# Shaping a minibinder against a DUF1844 protein from Ferrimicrobium

A tyrosine, with its broad aromatic ring and hydrogen-bonding hydroxyl, stands out from the helical surface studied here. It belongs to a DUF1844 domain-containing protein from Ferrimicrobium, which was the target for a 74-residue minibinder. All structures and effects below were predicted by a model and, though plausible, have not been checked by experiment.

Target sequence, possibly one domain of the protein: MPAEDEKILQLQQELLNADPATIVANHAYGLFELAGLYLGATPPRLNDASLAIDAFAGMLSAIEDRLGDVGEPLQDGLRQLQAAFIQVAKLDHEPNRTPPMTPNSSASD

Starting binder: SEEREAEAEEKLRRGKRLLRIFRDHLEALASDDSEVARNLARAAYRFFKRRLSELSPEFGEEAEEIYEEVMRRR

Computed backbone of the complex, before any changes:
């Protein structure tokens, strides 16, 4: 009982001693990996991938320039995930190009 | 052709930049001998190894070599 609580407190202290930008970057690595797993699943888990990708994008949009040199590789990873999502979604869902945006298409005015 | 040479040069430049970013990131983490720092290094390694391997198998192998070199040091 106390040994497990002591381990938790030690890990929390180690986190407090670590560089915050590095801790936050680690969560970004996790979102990248998670999104890739959902996109690569059989069958692809598009809704779950979208959640991970959108969380990753929101994080980078807010704080990428506070992550130091790893920000650039992370942004590149996000762009590749977004492109992969689009390709997988086209293959998995093909009723038309833009069913929810312009089904009646006001562009045909 | 000039186009193929330019693409090869860009891939080499990107791979070298990613390796430098990874090494610097890992060196900063290795200065801390905590369990948290080791876990952070493992997560960074998985990400960078994948990004570098997508550029070339050789870059992926270099990422692995860097990781083992830096983390073997205590």
């Amino acid at each position: 009982m106390p040994a497990e609580d002591e381990k938790i407190l030690q890990l929390q202290q180690e986190l407090l001693n670590a560089d915050p930008a590095t801790i936050v970057a680690n969560h970004a690595y996790g979102l990248f990996e998670l999104a890739g797993l959902y996109l690569g699943a059989t069958p692809p888990r598009l809704n779950d991938a979208s959640l991970a990708i959108d969380a990753f994008a929101g994080m980078l949009s807010a704080i990428e320039d506070r992550l130091g040199d790893v920000g650039e590789p992370l942004q590149d990873g996000l762009r590749q995930l977004q492109a992969a999502f689009i390709q997988v979604a086209k293959l998995d869902h093909e009723p038309n190009r833009t069913p929810p945006m312009t089904p009646n298409s006001s562009a045909s005015d | 052709s000039e186009e193929r040479e330019a693409e090869a040069e860009e891939k080499l430049r990107r791979g070298k930049r990613l390796l430098r970013i990874f090494r610097d990131h890992l060196e900063a983490l290795a200065s801390d001998d905590s369990e948290v720092a080791r876990n952070l290094a493992r997560a960074a390694y998985r990400f960078f190894k994948r990004r570098l391997s997508e550029l070339s198998p050789e870059f992926g192998e270099e990422a692995e070599e860097i990781y083992e070199e830096v983390m073997r040091r205590r």

In the starting model, the binder's first helix lay along target Asp69 to Pro73. Its second helix ran from target Lys7 and Glu14, past Tyr29 and Phe32, to Gln80. Each swap was made in the binder, on the running best, and judged against that design.

## Step 1: His25Leu

His25Leu made predicted binding far weaker. In the binder's first helix, His25 had formed a hydrogen bond with target Tyr29 and rested against Val70. With leucine, the model found no reliable placement for the binder. Leucine cannot hydrogen bond through its side chain, so the position may favor a polar group, although the cause could not be seen directly. The starting design remained the running best.

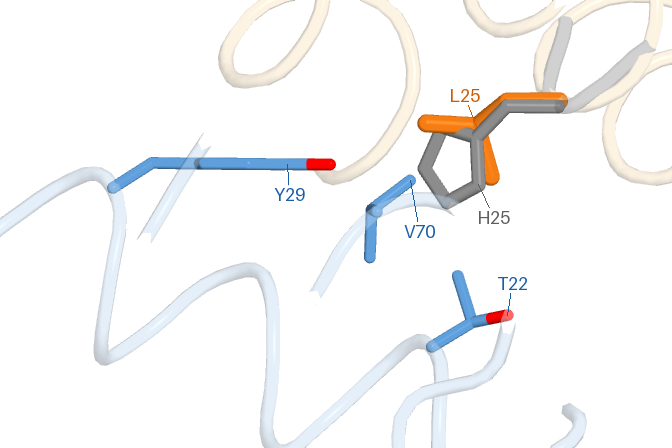
His25Leu, overlaid on the earlier pose near target Thr22, Tyr29 and Val70, with the old side chain gray, the new one orange and target residues blue. Only one of the repeated predictions is pictured each time, with dashes for its possible hydrogen bonds; the text goes by what most predictions agree on, which may be fewer bonds.

## Step 2: Phe47Leu

Phe47Leu caused a large decrease in predicted affinity. From the binder's second helix, Phe47 had reached target Tyr29, Phe32, Pro73 and Leu74, a hydrophobic patch shared between helices. The leucine variant had no dependable binding arrangement. Leucine is also nonpolar, but it probably lacked the size and flat face needed to span the patch. Phenylalanine stayed.

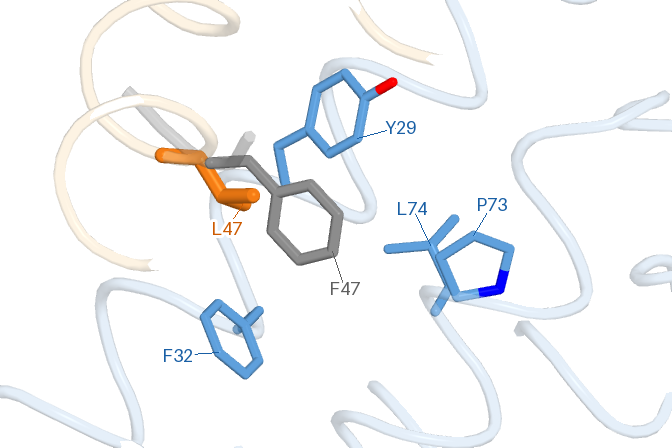
Phe47Leu beside target Tyr29, Phe32, Pro73 and Leu74.

## Step 3: Leu18Glu

With Leu18Glu, predicted affinity was essentially unchanged. Leu18, in the first helix, had touched target Pro73, and glutamate kept that contact while bringing its negative charge close to target Asp76. Elsewhere, binder Arg51 gained packing against Asp76. The gain may have offset the repulsion, or the position may simply be tolerant. The swap was not kept.

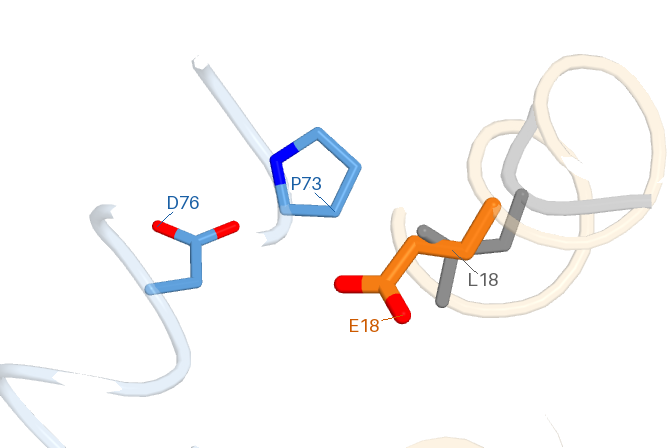
Leu18Glu with target Pro73 and Asp76.

## Step 4: Ala44Leu

Ala44Leu strengthened predicted binding. Both side chains at this second-helix position met target Tyr29, but leucine offers more hydrocarbon surface and probably covered the ring better.

Other contacts shifted too. Binder Glu54 gained a hydrogen bond to target Gln80, and binder Asp24 was no longer close to the like charge of target Asp69. Binder Ile21 lost touch with target Val70 and Pro73. The benefit may therefore have come partly from a small resettling of the interface. This variant became the running best.

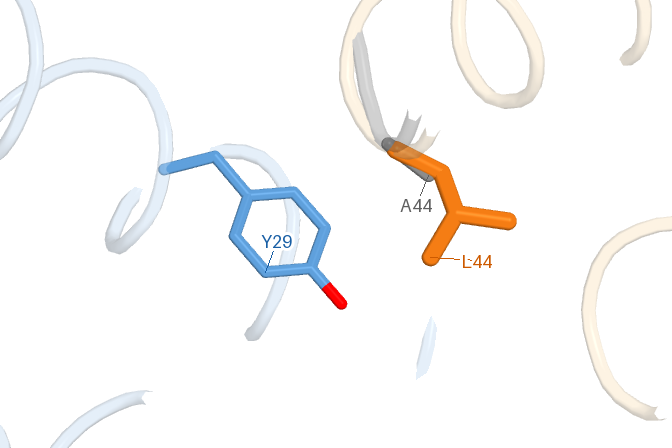
Ala44Leu next to target Tyr29.

## Step 5: Arg51Leu

Predicted affinity increased with Arg51Leu. At the outset, Arg51 in the second helix had formed a salt bridge with target Asp76, but in the running best it made only a hydrogen bond to Gln80. Leucine instead settled against target Pro73 and Asp76. Binder Ile21 regained Pro73, while binder Glu54 exchanged its hydrogen bond to Gln80 for a packing contact.

A compact nonpolar group seemed to suit the proline ring better than a long, flexible, charged one. Leu51 joined Leu44 in the running best.

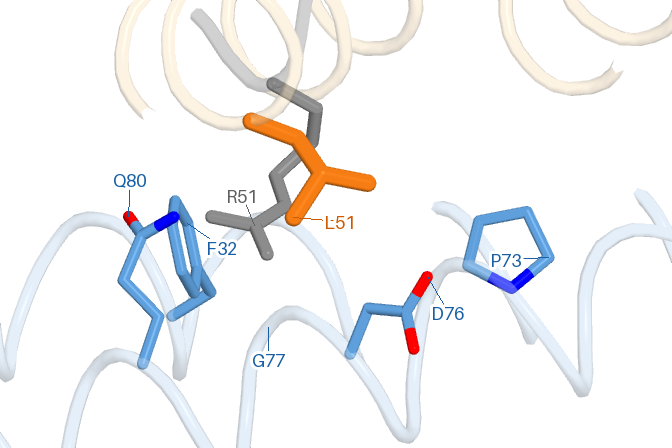
Arg51Leu among target Phe32, Pro73, Asp76, Gly77 and Gln80.

## Step 6: Ile21Gln

Ile21Gln led to weaker predicted binding. Ile21, in the first helix, had lain against target Asp69 and Pro73. Glutamine replaced that packing with a hydrogen bond to the backbone of Asp69. An exposed hydrogen bond competes with water, and this one apparently did not repay the lost nonpolar contact. Isoleucine was retained.

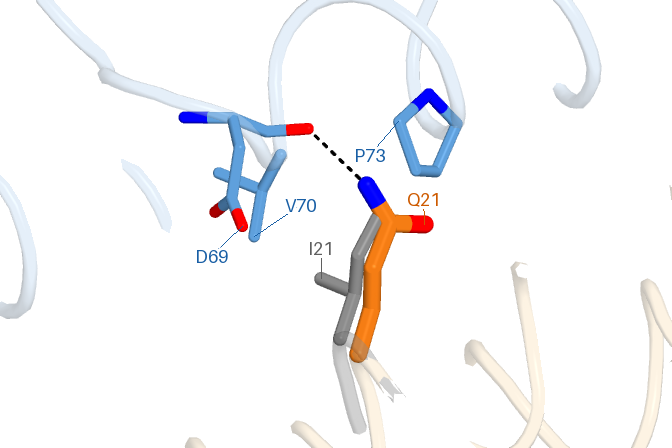
Ile21Gln near target Asp69, Val70 and Pro73.

## Step 7: Phe47Ile

Predicted affinity fell sharply with Phe47Ile. Where the binder's ring had joined target Tyr29, Phe32, Pro73 and Leu74, isoleucine left the model unable to settle on a convincing complex. It branches close to the backbone and has a shorter reach than phenylalanine. As in step 2, hydrophobicity alone appeared insufficient, and the swap was dropped.

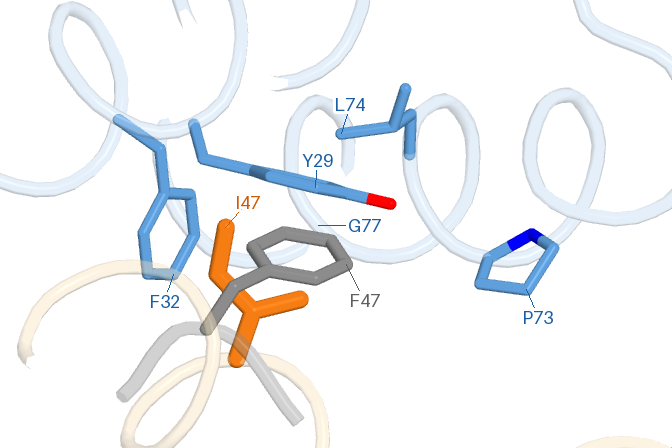
Phe47Ile with target Tyr29, Phe32, Pro73, Leu74 and Gly77.

## Step 8: Glu54Pro

Glu54Pro left predicted binding about the same. Glu54, late in the second helix, had leaned on target Gln80, whereas proline only grazed it. That contact seemed to contribute little. Proline often disrupts helices, but it brought no clear predicted cost here. The running best kept glutamate.

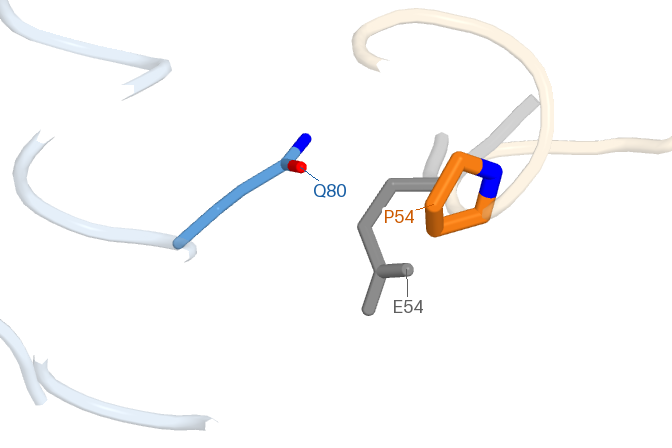
Glu54Pro beside target Gln80.

## Step 9: Phe47Arg

Phe47Arg weakened predicted binding severely. The ring's contacts with target Tyr29, Phe32, Pro73 and Leu74 gave way to a complex too uncertain to interpret. Arginine is long and has a flat end, but that end is charged and costly to take out of water. It was probably a poor match for this hydrophobic patch, and it was discarded.

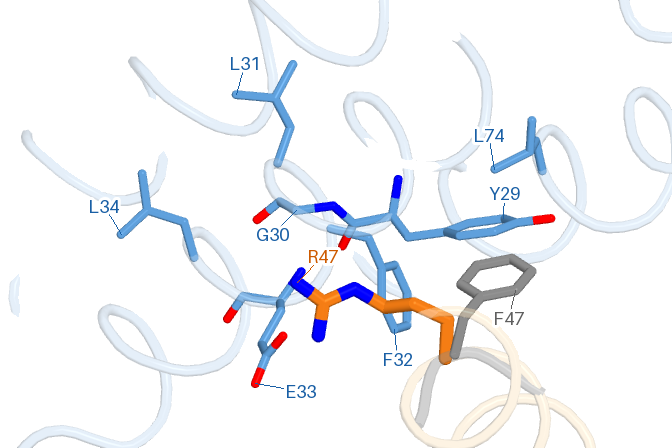
Phe47Arg, overlaid on the earlier pose, with target Tyr29 through Leu34 and Leu74.

## Step 10: Phe47Leu

Phe47Leu, now tested alongside Leu44 and Leu51, again gave much weaker predicted binding. This time the contacts could be read. Leucine still reached target Tyr29, Phe32 and Leu74, but it missed Pro73. New contacts from binder Leu40 to target Thr22, and from binder Ala43 to target Tyr29, did not compensate.

The result suggested that the ring's value lay in covering the whole patch, including the proline. Phe47 remained in place.

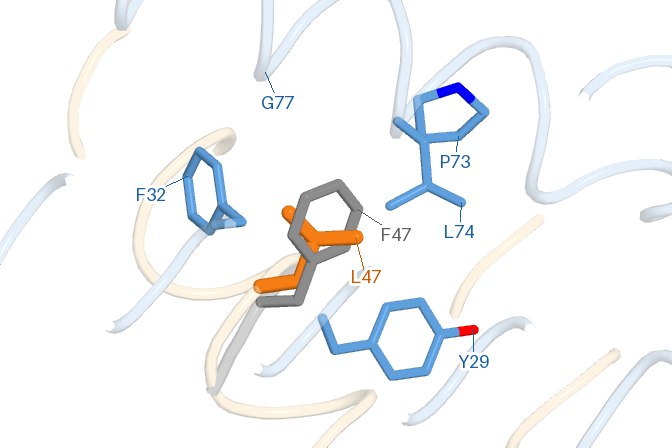
Phe47Leu among target Tyr29, Phe32, Pro73, Leu74 and Gly77.

## Step 11: Arg46His

Arg46His decreased predicted affinity. Arg46, in the second helix, had lain against target Glu33 and formed a salt bridge with it. Histidine made no lasting contact with the target, and binder Glu35 also lost its contact with target Leu11. Being shorter and mostly uncharged at neutral pH, histidine probably could not serve as the glutamate's partner. Arginine stayed.

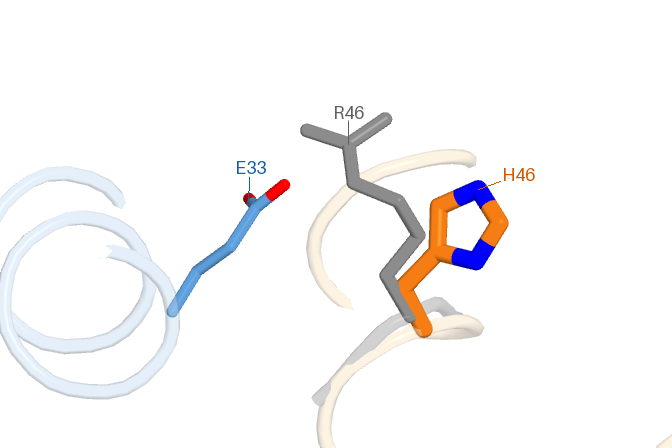
Arg46His and target Glu33.

## Step 12: Leu51Asn

Predicted binding was weaker after Leu51Asn. The binder gave up leucine's packing against target Pro73 and Asp76 for a hydrogen bond to Gln80, the same partner arginine had used before step 5. Both polar residues fared worse than leucine, which suggested that nonpolar contact was worth more here than that bond. The swap was set aside.

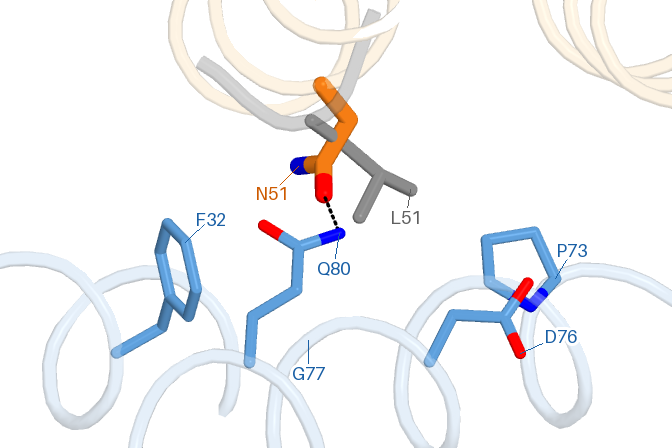
Leu51Asn near target Phe32, Pro73, Asp76, Gly77 and Gln80.

## Step 13: Phe48Asn

A steep decrease in predicted affinity followed Phe48Asn. Phe48, in the second helix, had rested on target Pro73, and with asparagine the binder's position became uncertain. Aromatic rings stack well against proline, and a small polar amide is a poor substitute. The ring may also have supported the binder's own fold, a role these contacts could not reveal. The running best was unchanged.

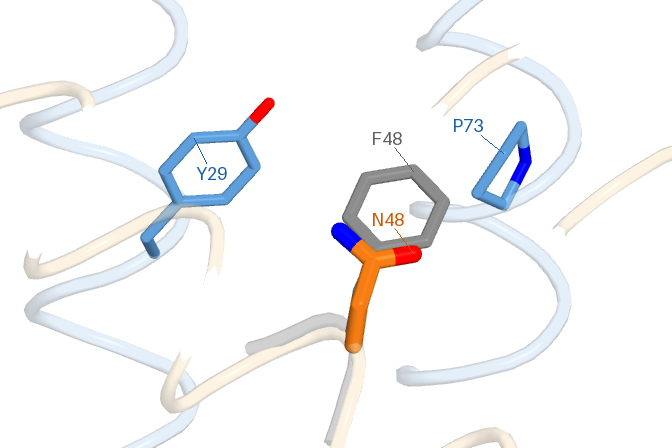
Phe48Asn, overlaid on the earlier pose, with target Tyr29 and Pro73.

## Step 14: Leu51Phe

Leu51Phe made predicted binding much weaker. Leucine had contacted target Pro73 and Asp76, whereas phenylalanine met Asp76 and Gly77 and missed the proline. Binder Ile21 also lost Pro73, and binder Glu54 lost target Gln80. The rigid ring was probably too bulky and disturbed the surrounding fit. Leucine, the only residue tried here that reached Pro73, was kept.

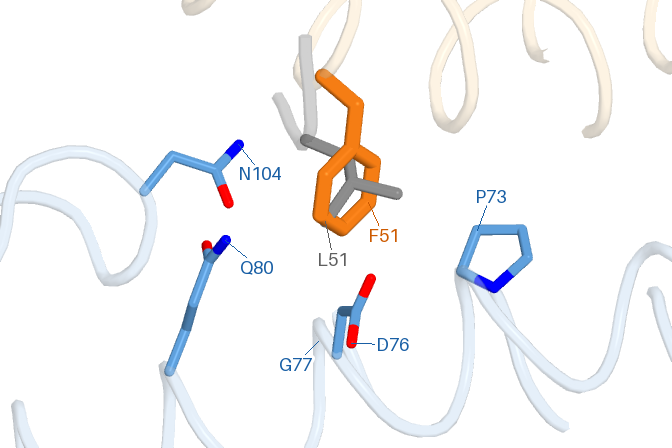
Leu51Phe with target Pro73, Asp76, Gly77, Gln80 and Asn104.

## Step 15: Leu44Met

Leu44Met had no appreciable effect on predicted affinity. Methionine met target Tyr29 as leucine had. Contacts appeared from binder Ile21 to target Val70 and from binder Leu29 to target Thr22, without clear benefit. Together with step 4, this suggested that the position favored a nonpolar side chain larger than alanine, with some freedom of shape. Leu44 stayed in the running best.

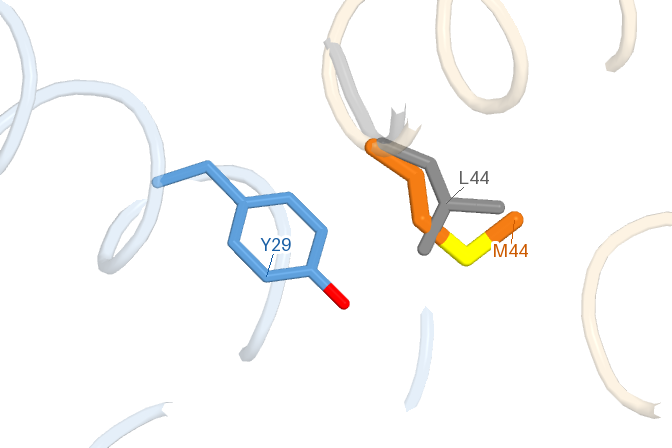
Leu44Met against target Tyr29.

## Step 16: His25Lys

Predicted binding held steady with His25Lys. In the running best, His25 touched target Val70 but no longer showed its original hydrogen bond to Tyr29. Lysine kept the Val70 contact.

Unlike the leucine of step 1, lysine combines a hydrocarbon stem with a polar tip, so polarity may matter more here than a particular bond. That inference is tentative, because the two swaps were made in different backgrounds. Histidine was retained.

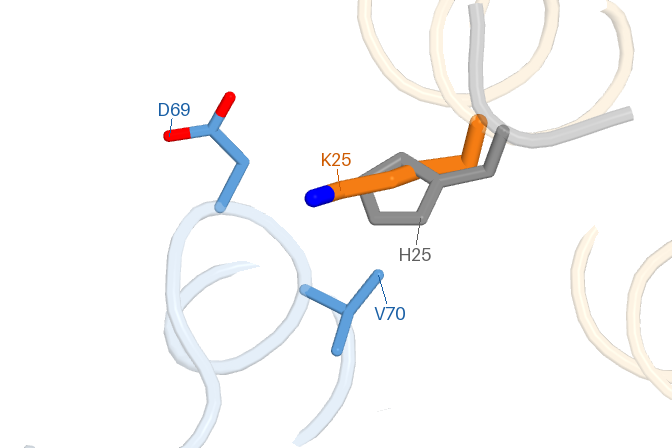
His25Lys near target Asp69 and Val70.

## Step 17: Ala43Gly

Ala43Gly increased predicted affinity. Alanine and glycine at this second-helix position both made only glancing contact with target Asn26 and Tyr29, so the contacts did not explain the gain. Removing the methyl group may have let the helix sit more comfortably, despite glycine's usual cost to helix stability. The swap was carried forward.

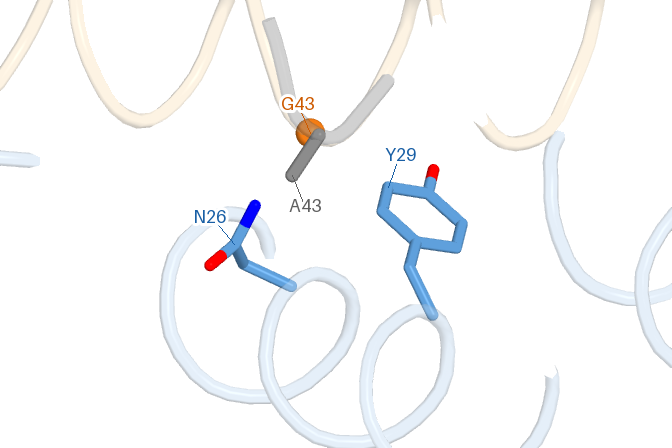
Ala43Gly beside target Asn26 and Tyr29.

## The resulting design

The best design overall was Ala43Gly + Ala44Leu + Arg51Leu. Its predicted binding was far stronger than that of the starting binder, and its interface was modelled with confidence.

Final binder: SEEREAEAEEKLRRGKRLLRIFRDHLEALASDDSEVARNLARGLYRFFKRLLSELSPEFGEEAEEIYEEVMRRR

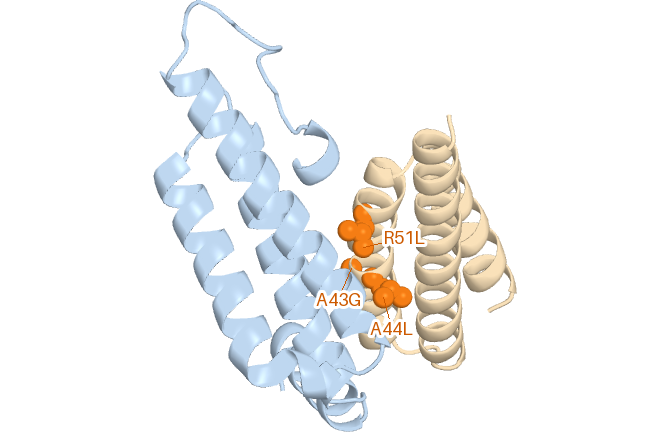
The whole final complex, with the target pale blue, the binder pale orange and the side chains that differ from the start as orange spheres.

## What this target wants from a binder

The predictions favored close nonpolar coverage of target Tyr29, Phe32, Pro73 and Leu74. Binder Phe47 spanned this patch, while Phe48, Ile21 and Leu51 gathered around Pro73. Size mattered at each position: aromatic rings were preferred at 47 and 48, medium aliphatic side chains at 21 and 51, leucine or methionine at 44, and glycine over alanine at 43.

Around this core, the models favored arginine at binder position 46 to pair with target Glu33, and histidine or lysine at 25. Positions 18 and 54 each tolerated the swap tried. Binder Glu35, Val36 and Leu40 contacted the target between Lys7 and Asn26, and binder Arg14 and Arg17 paired with target Asp76 and Glu72, but their importance was not tested.

The predictions argued against aliphatic or charged replacements for Phe47, leucine at 25, histidine at 46 and a bulky ring at 51. They also disfavored polar amides at 21, 48 and 51. Where such a swap gained a hydrogen bond at the expense of packing against target Pro73, predicted binding was weaker.